The target was a SnoaL-like protein from Microbacteriaceae.

Target sequence: MEYEQVRELLLQQWTYTGGPNESKASELYHDDVVLEFPQSDEWFQGKINQQGWRERYPAKLDFQPQEIRGSGDLWVAEGLLSYDGGEPLHYVKILEFRGDKVARETLYFADSFPAPQWRQPWAAKGPRPKRQHDLPEHVMGGN

Starting nanobody, numbered sequentially rather than by an antibody scheme: DVQLVESGGGLVQPGGSLRLSCAASESISGIFIMAWYRQGPGEQRELVAVITSIGWTLYADSVKGRFTISRDNAKNMVYLLMSNLRPEDTAVYYCNRGNRGPWGQGTQVTVSS

Backbone model:
């Protein structure tokens, strides 16, 4: 998989998530996809199975992706997720491809927390450095 | 509720260009996805182009290389620059924040054959 291909698949998913019940948000998955949520010790077998509970999700989901990185069959997407306009959570989505579709997805969520004061003297100030592997064409394409 | 108003449609010859505009009633800077859709006569509404708040874009295969989506968060505007228009591009064009209602009235684009 190439960066542009993965970005387009994920953007399609985000575009259709939270709207009418279309299968387009799940087109990136193989029929036999495994979704894992290690924090809750849960996993879901199959594209149709995961559609079943996503369609019944009781809140409006808003994704704010920040990073996509990887190569070959292994990719990581990072960003923010909010429910009904609430406090954003950080998410990490690990994608394992088989050909041009996702065979396995692992998802982690984390709450934000205030920076601890005791370590502020070592913390850098100002904007974070850009990643070195953000070169070249794919990082130029959307910005 | 963000109100979205589409404009800039019209009658154009094949090969011509148009620029569609979408004016939002509220700030769009916090809205991750803005998109253009279109609906031809007797057709279902289909996705044309997507732009994210961080500049990522997605285009339908039928418009790749001919259409360009852009957004101006400061002006609360989303644009669709359409070039090399074809009769098949004839449709009502809609702006939306993803695939979610409510939908505006749209703006008609007619490409004469």
């Amino acid at each position: 998989m190439e960066y542009e291909q993965v970005r387009e698949l994920l953007l399609q998913q985000w575009t259709y998530t939270g709207g009418p019940n279309e299968s387009k948000a799940s087109e990136l998955y193989h029929d036999d996809v495994v979704l894992e949520f290690p924090q809750s010790d849960e996993w879901f077998q199959g594209k149709i199975n995961q559609q079943g509970w996503r369609e019944r999700y009781p809140a409006k989901l808003d994704f704010q992706p920040q990073e996509i990185r990887g190569s070959g069959d292994l990719w990581v997407a990072e960003g923010l997720l909010s429910y009904d306009g609430g406090e954003p959570l950080h998410y990490v989505k690990i994608l394992e491809f088989r050909g041009d579709k996702v065979a396995r997805e692992t998802l982690y969520f984390a709450d934000s927390f205030p920076a601890p004061q005791w370590r502020q003297p070592w913390a850098a100030k100002g904007p974070r450095p850009k990643r070195q592997h953000d070169l070249p064409e794919h990082v130029m394409g959307g910005n | 509720d963000v109100q979205l108003v589409e404009s800039g449609g019209g009658l154009v010859q094949p090969g011509g260009s148009l620029r569609l505009s979408c004016a939002a009633s509220e700030s769009i800077s916090g809205i991750f996805i803005m998109a253009w859709y279109r609906q031809g006569p007797g057709e279902q509404r289909e996705l044309v182009a997507v732009i994210t708040s961080i500049g990522w874009t997605l285009y339908a295969d039928s418009v790749k290389g001919r259409f360009t989506i852009s957004r101006d968060n400061a002006k609360n505007m989303v644009y669709l620059l359409m070039s090399n228009l074809r009769p098949e591009d004839t449709a009502v064009y809609y702006c939306n924040r993803g695939n979610r209602g409510p939908w505006g009235q749209g703006t008609q684009v007619t490409v004469s054959s």

All structures and binding effects here are computed estimates that would need confirming by experiment.

## Trial 1: V50I+W56Q

With V50I+W56Q in CDR2, computed binding went down, and the starting design remained the current lead. Binder V50 had touched target L11 and T15, while W56 lay against target R7, W14, P65 and I68. The variant had no reliable pose. Glutamine may have been too small and polar for that surface, though the extra bulk of isoleucine could also have mattered.

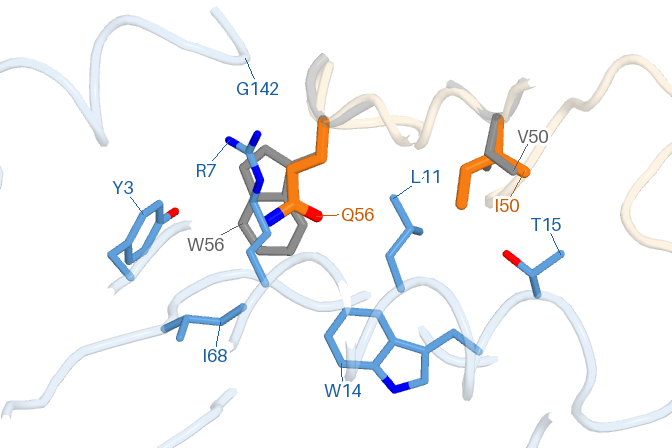
V50I+W56Q overlaid on the earlier pose near target L11, W14 and I68, with old side chains gray, new ones orange and target residues blue. Here and below, any dashes link polar atoms that lie close in one sampled model; the text counts only contacts that most of the models share.

## Trial 2: T52Y+S53N

The modelled interface improved with T52Y+S53N in CDR2, and this became the current lead. Threonine had touched only target L11. Tyrosine also reached W14 and P65 and hydrogen-bonded to T15 and its backbone, while binder N53 grazed target Q64. The pose shifted: binder F32 traded target P65 for D62, L80 and P88, and binder I33 left L11 and W14. A ring with a polar tip plausibly suited this mixed surface, although tyrosine was not tested alone.

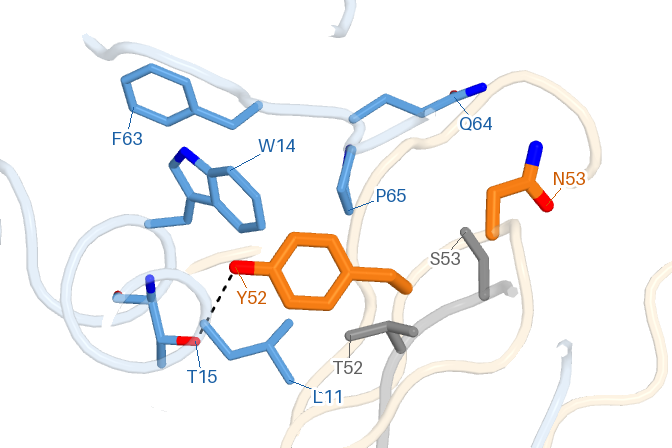
T52Y+S53N beside target L11, W14, T15, Q64 and P65.

## Trial 3: G55L+G98D

G55L in CDR2 with G98D in CDR3 was strongly disfavored by the calculation. Neither glycine had made a steady target contact, and the variant could not be placed with confidence, so contacts offered no explanation. Glycine allows backbone shapes that other residues resist, which either loop may have needed.

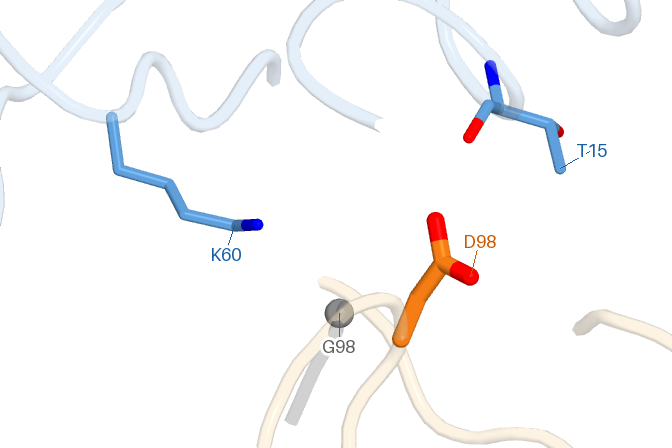
G98D with target T15 and K60.

## Trial 4: F32Q+R100H

Computed binding fell sharply with F32Q+R100H, and no dependable pose emerged. In CDR1, F32 had covered target D62, F63, Q64, L80, L81 and P88. In CDR3, R100 had formed a salt bridge with target D62. Losing the hydrophobic ring, the positive charge or both could account for the drop.

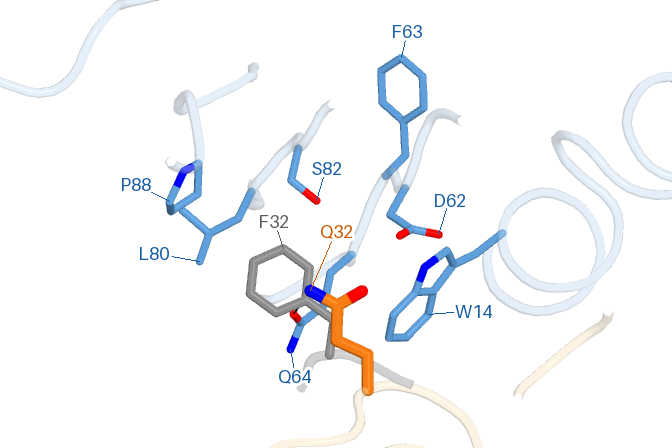
F32Q with target F63, Q64, L80 and P88.

## Trial 5: T57W

The CDR2 substitution T57W was predicted to bind much worse. Threonine had only brushed target R7 and L11, and tryptophan left the pose uncertain. The large ring may have been hard to accommodate in the loop as it stood.

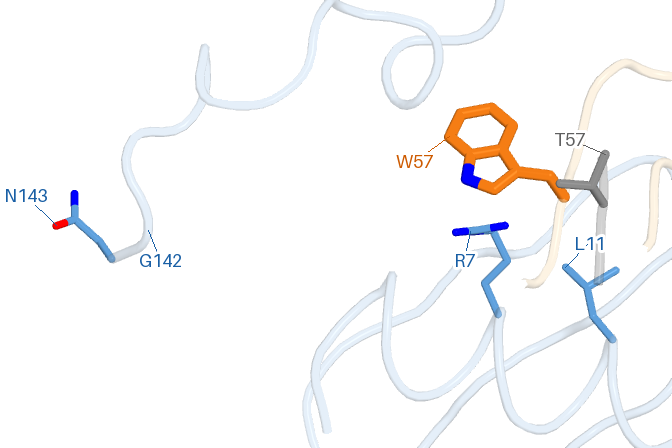
T57W near target R7, L11, G142 and N143.

## Trial 6: I54L+T57W

The calculation favored I54L+T57W, and both were carried forward. Binder W57 now rested on the target's C-terminal M140, G141 and G142, where glycines leave backbone exposed to a flat ring. Binder position 54 moved from target P65 to Q64, and the N53 backbone gained a hydrogen bond to Q64. Binder Y52 exchanged target W14 for F63 and Q64. Since T57W alone had been disfavored, leucine may have let the loop accommodate it, but I54L was never tried separately.

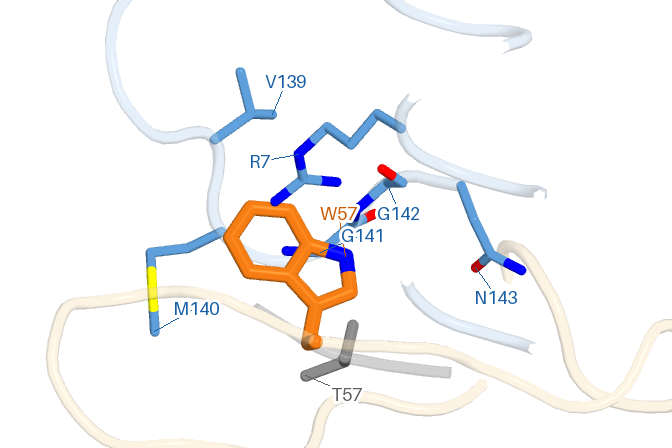
T57W beside target M140, G141 and G142.

## Trial 7: F32P+Y52F

F32P+Y52F made the modelled interface deteriorate severely, leaving no trustworthy pose. Proline removed the binder ring that had covered target F63 and L80, and it restricts the backbone. Phenylalanine kept a ring at 52 but lacked the hydroxyl for bonding to target T15. Either loss could have been responsible.

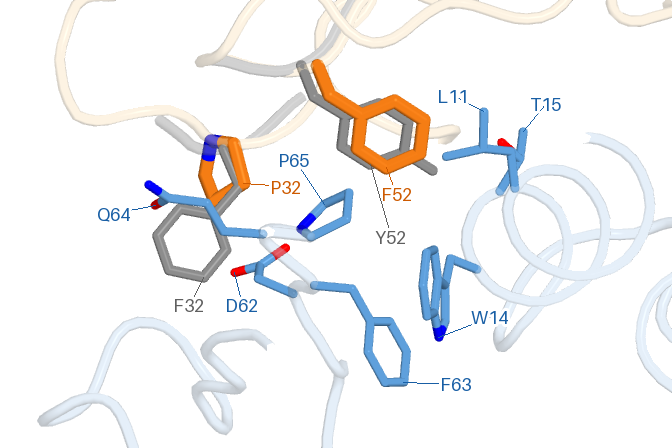
F32P+Y52F with target L11, T15, F63 and P65.

## Trial 8: Y52Q+N99S

Y52Q+N99S was also predicted to bind far worse. Binder N99, in CDR3, had scarcely reached target P20, whereas Y52 had combined broad packing with hydrogen bonds. With no settled pose, the cause could only be inferred: glutamine can hydrogen-bond, but offers no ring to lay against target L11 and P65.

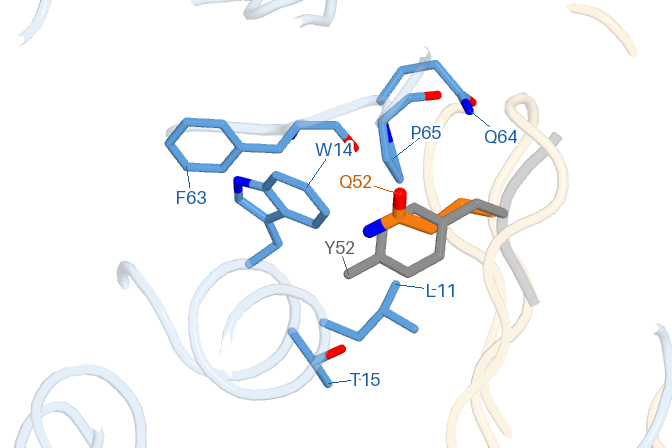
Y52Q overlaid on the earlier pose near target L11, T15 and P65.

## Trial 9: Y59Q+R100Q

Computed binding went down with Y59Q+R100Q. Binder Q100 still touched target K60 and no longer set a like charge beside it, but the salt bridge to D62 was gone. In CDR2, Q59 lost the backbone hydrogen bond to target N143, which binder K64 also left. These losses apparently outweighed any relief from repulsion.

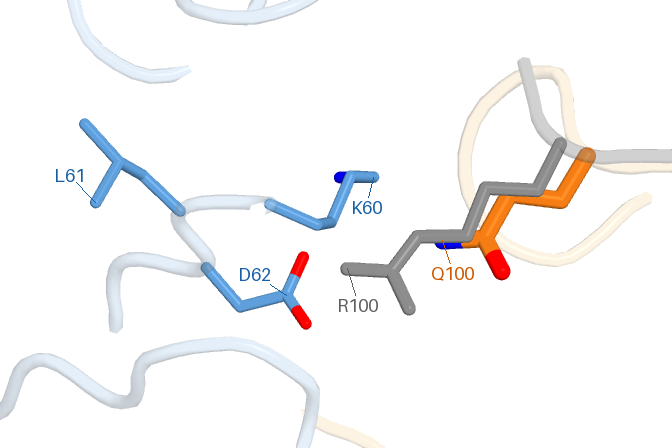
R100Q beside target K60, L61 and D62.

## Trial 10: I33K

I33K in CDR1 raised computed binding greatly and became the current lead. Isoleucine had no longer been making steady contact, whereas lysine formed a salt bridge with target D62. Binder framework residues Y37 and L47 picked up target P20 and T15, respectively, while F32 lost target L81 and Y52 lost F63 and Q64. The gain belonged to this substitution alone, most likely because it gave an idle position a charge complementary to the nearby acid.

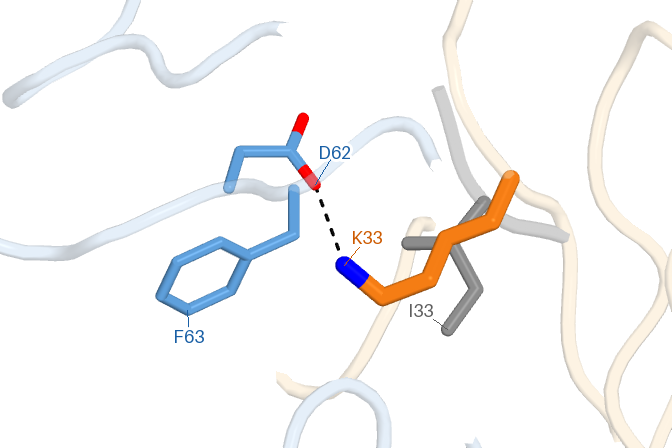
I33K beside target D62 and F63.

## Trial 11: V50M+L58M

The calculation strongly disfavored V50M+L58M in CDR2. Binder M50 touched target T15 as valine had, and M58 kept target L11 and Q12 while exchanging N143 for T15. Such modest changes did not explain the size of the drop. Flexible methionines may have fitted this helix less snugly than branched side chains.

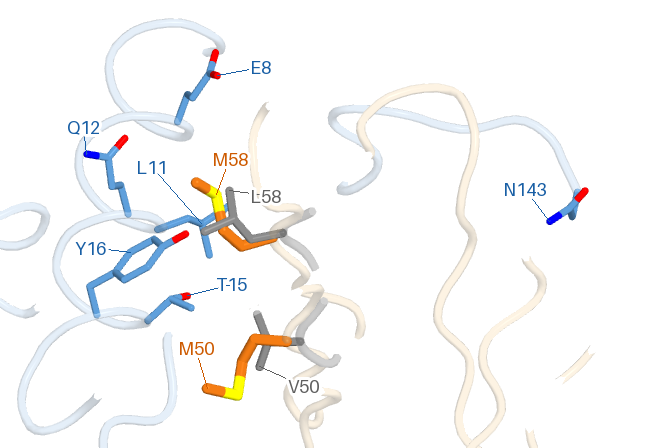
V50M+L58M with target L11, Q12, T15 and N143.

## Trial 12: Y52D+N53F

With Y52D+N53F, the modelled interface deteriorated badly and the pose became unreliable. Aspartate put a short, charged group where the binder's ring had met target L11 and P65, probably a poor exchange. Phenylalanine added bulk at a position whose backbone had bonded to target Q64, and may have contributed.

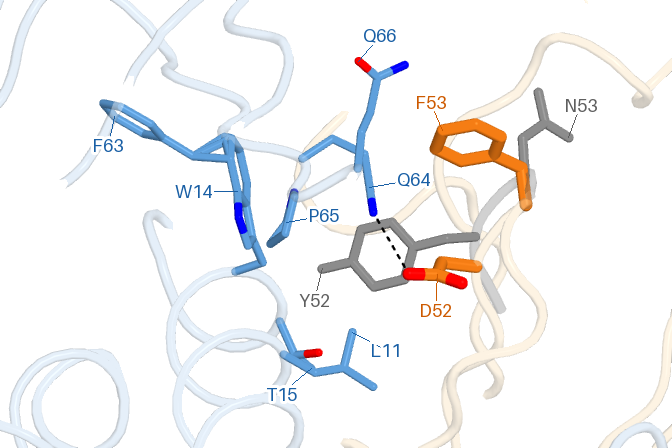
Y52D+N53F near target L11, T15, Q64 and P65.

## Trial 13: F32L+N53S

Computed binding dropped steeply with F32L+N53S. Binder L32 retained target D62, F63 and Q64 but fell short of L80 and P88. Binder S53 kept the backbone hydrogen bond to target Q64 and added one from its side chain. Binder K33, however, gave up the D62 salt bridge for a hydrogen bond to the backbone of target W14. The new bonds apparently could not repay the lost packing and charge pairing.

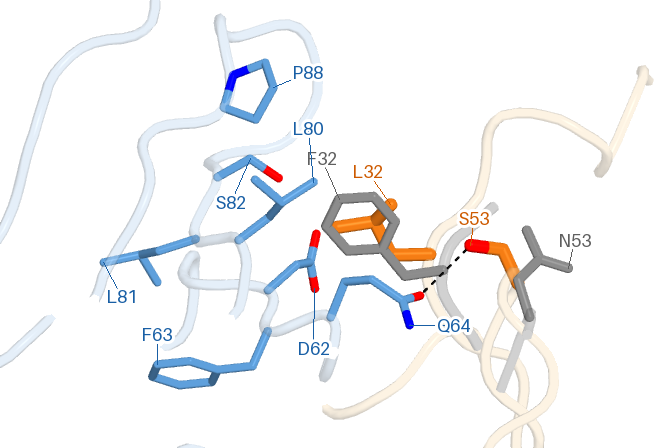
F32L+N53S with target D62, Q64, L80 and P88.

## Trial 14: Y52R+N99E

Y52R+N99E was heavily disfavored by the calculation and yielded no credible pose. Binder N99 had only skimmed target G18 and G19, so suspicion fell mainly on arginine, which brought charge to the hydrophobic surface of target L11 and P65. The new acid in CDR3 could not be ruled out.

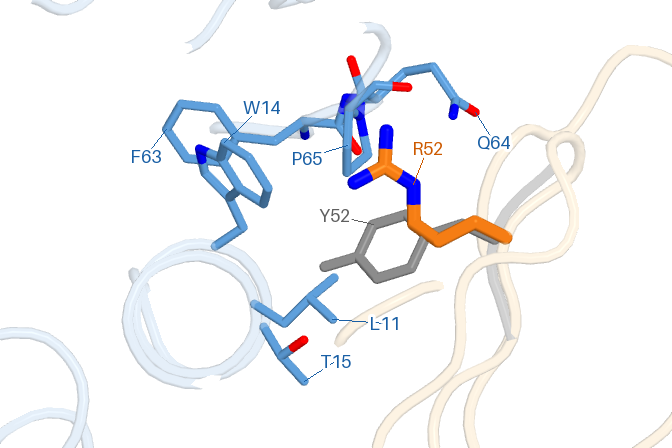
Y52R overlaid on the earlier pose near target L11, T15 and P65.

## Trial 15: W56L

W56L alone was predicted to bind much worse. Leucine kept target R7, L11 and P65, but lost Q66, I68, M140 and the hydrogen bond to the P65 backbone. New polar contacts from binder W57 to target R7 and from R100 to D62 did not compensate. Hydrophobicity alone seemed insufficient: the site probably needed tryptophan's breadth and ring NH.

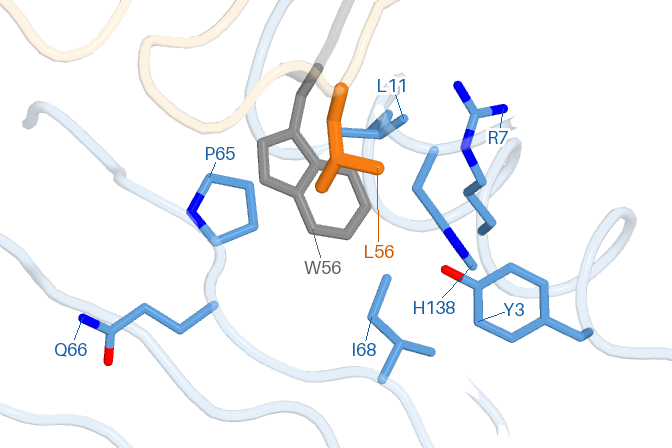
W56L beside target R7, L11, P65 and I68.

## Trial 16: L58M+N99P

The modelled interface deteriorated markedly with L58M+N99P. Binder M58 again left target N143, this time adding T15 and Y16 to L11 and Q12. Binder P99 settled on target G19, while Y37 lost target P20. The contacts gave no clear cause. Both variants containing M58 were disfavored, but each carried another substitution, and proline may have distorted CDR3 here.

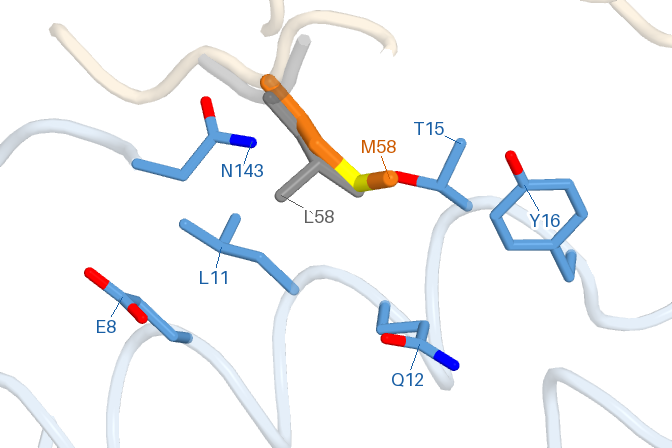
L58M with target L11, Q12, T15, Y16 and N143.

## Trial 17: F32Y+Y59F

F32Y+Y59F lowered computed binding. Binder Y32 gained a hydrogen bond to target D62 but lost L80 and P88, while F59 preserved the backbone bond to target N143. Elsewhere, binder Y52 lost its bond to the target T15 backbone, and N53 its bond to Q64. The added hydroxyl may have drawn the ring off its hydrophobic seat, though Y59F could have shared the cost.

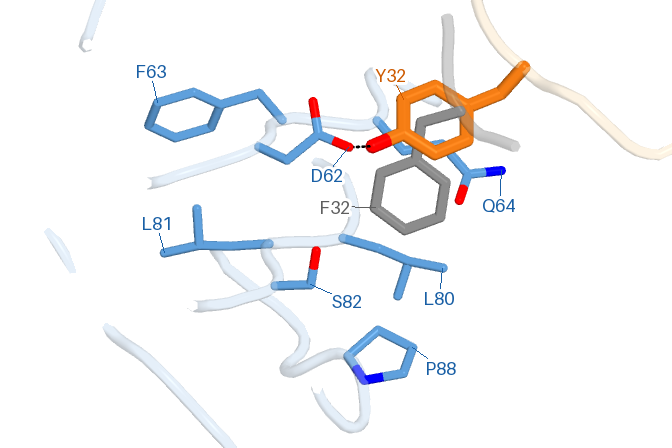
F32Y beside target D62, F63, L80 and P88.

## The final design and the target's preferences

The best design came from trial 10 and carried I33K+T52Y+S53N+I54L+T57W. It had a confidently modelled interface and was predicted to bind far better than the starting nanobody.

Final sequence: DVQLVESGGGLVQPGGSLRLSCAASESISGIFKMAWYRQGPGEQRELVAVIYNLGWWLYADSVKGRFTISRDNAKNMVYLLMSNLRPEDTAVYYCNRGNRGPWGQGTQVTVSS

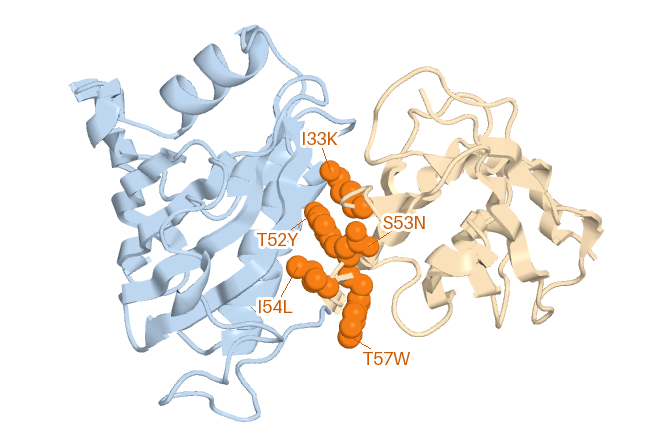
The final complex, with the target pale blue, the binder pale orange and side chains that differ from the start as orange spheres.

The predictions favored an interface built on CDR1 and CDR2 aromatics plus a well-placed positive charge. The clearest evidence supported lysine at binder 33, paired with target D62, and tryptophan at 56, spanning target R7, L11, P65 and I68. Paired substitutions also pointed to phenylalanine at binder 32, reaching target L80 and P88, and tyrosine at 52, packing on L11 and P65 while hydrogen-bonding to T15.

Around that core, the calculations favored keeping the branched hydrophobic binder residues V50 and L58 against the target helix bearing L11 and T15. Binder W57 and the backbones of G55 and Y59 engaged the target's C-terminus, but W57 was favored only together with L54.

The predictions argued against shrinking the rings at binder 32, 52 and 56 or making them more polar, and against dropping the Y52 hydroxyl. Variants that replaced R100, or G55 and G98 together, were also disfavored. Extra contacts elsewhere did not make up for weakening the core.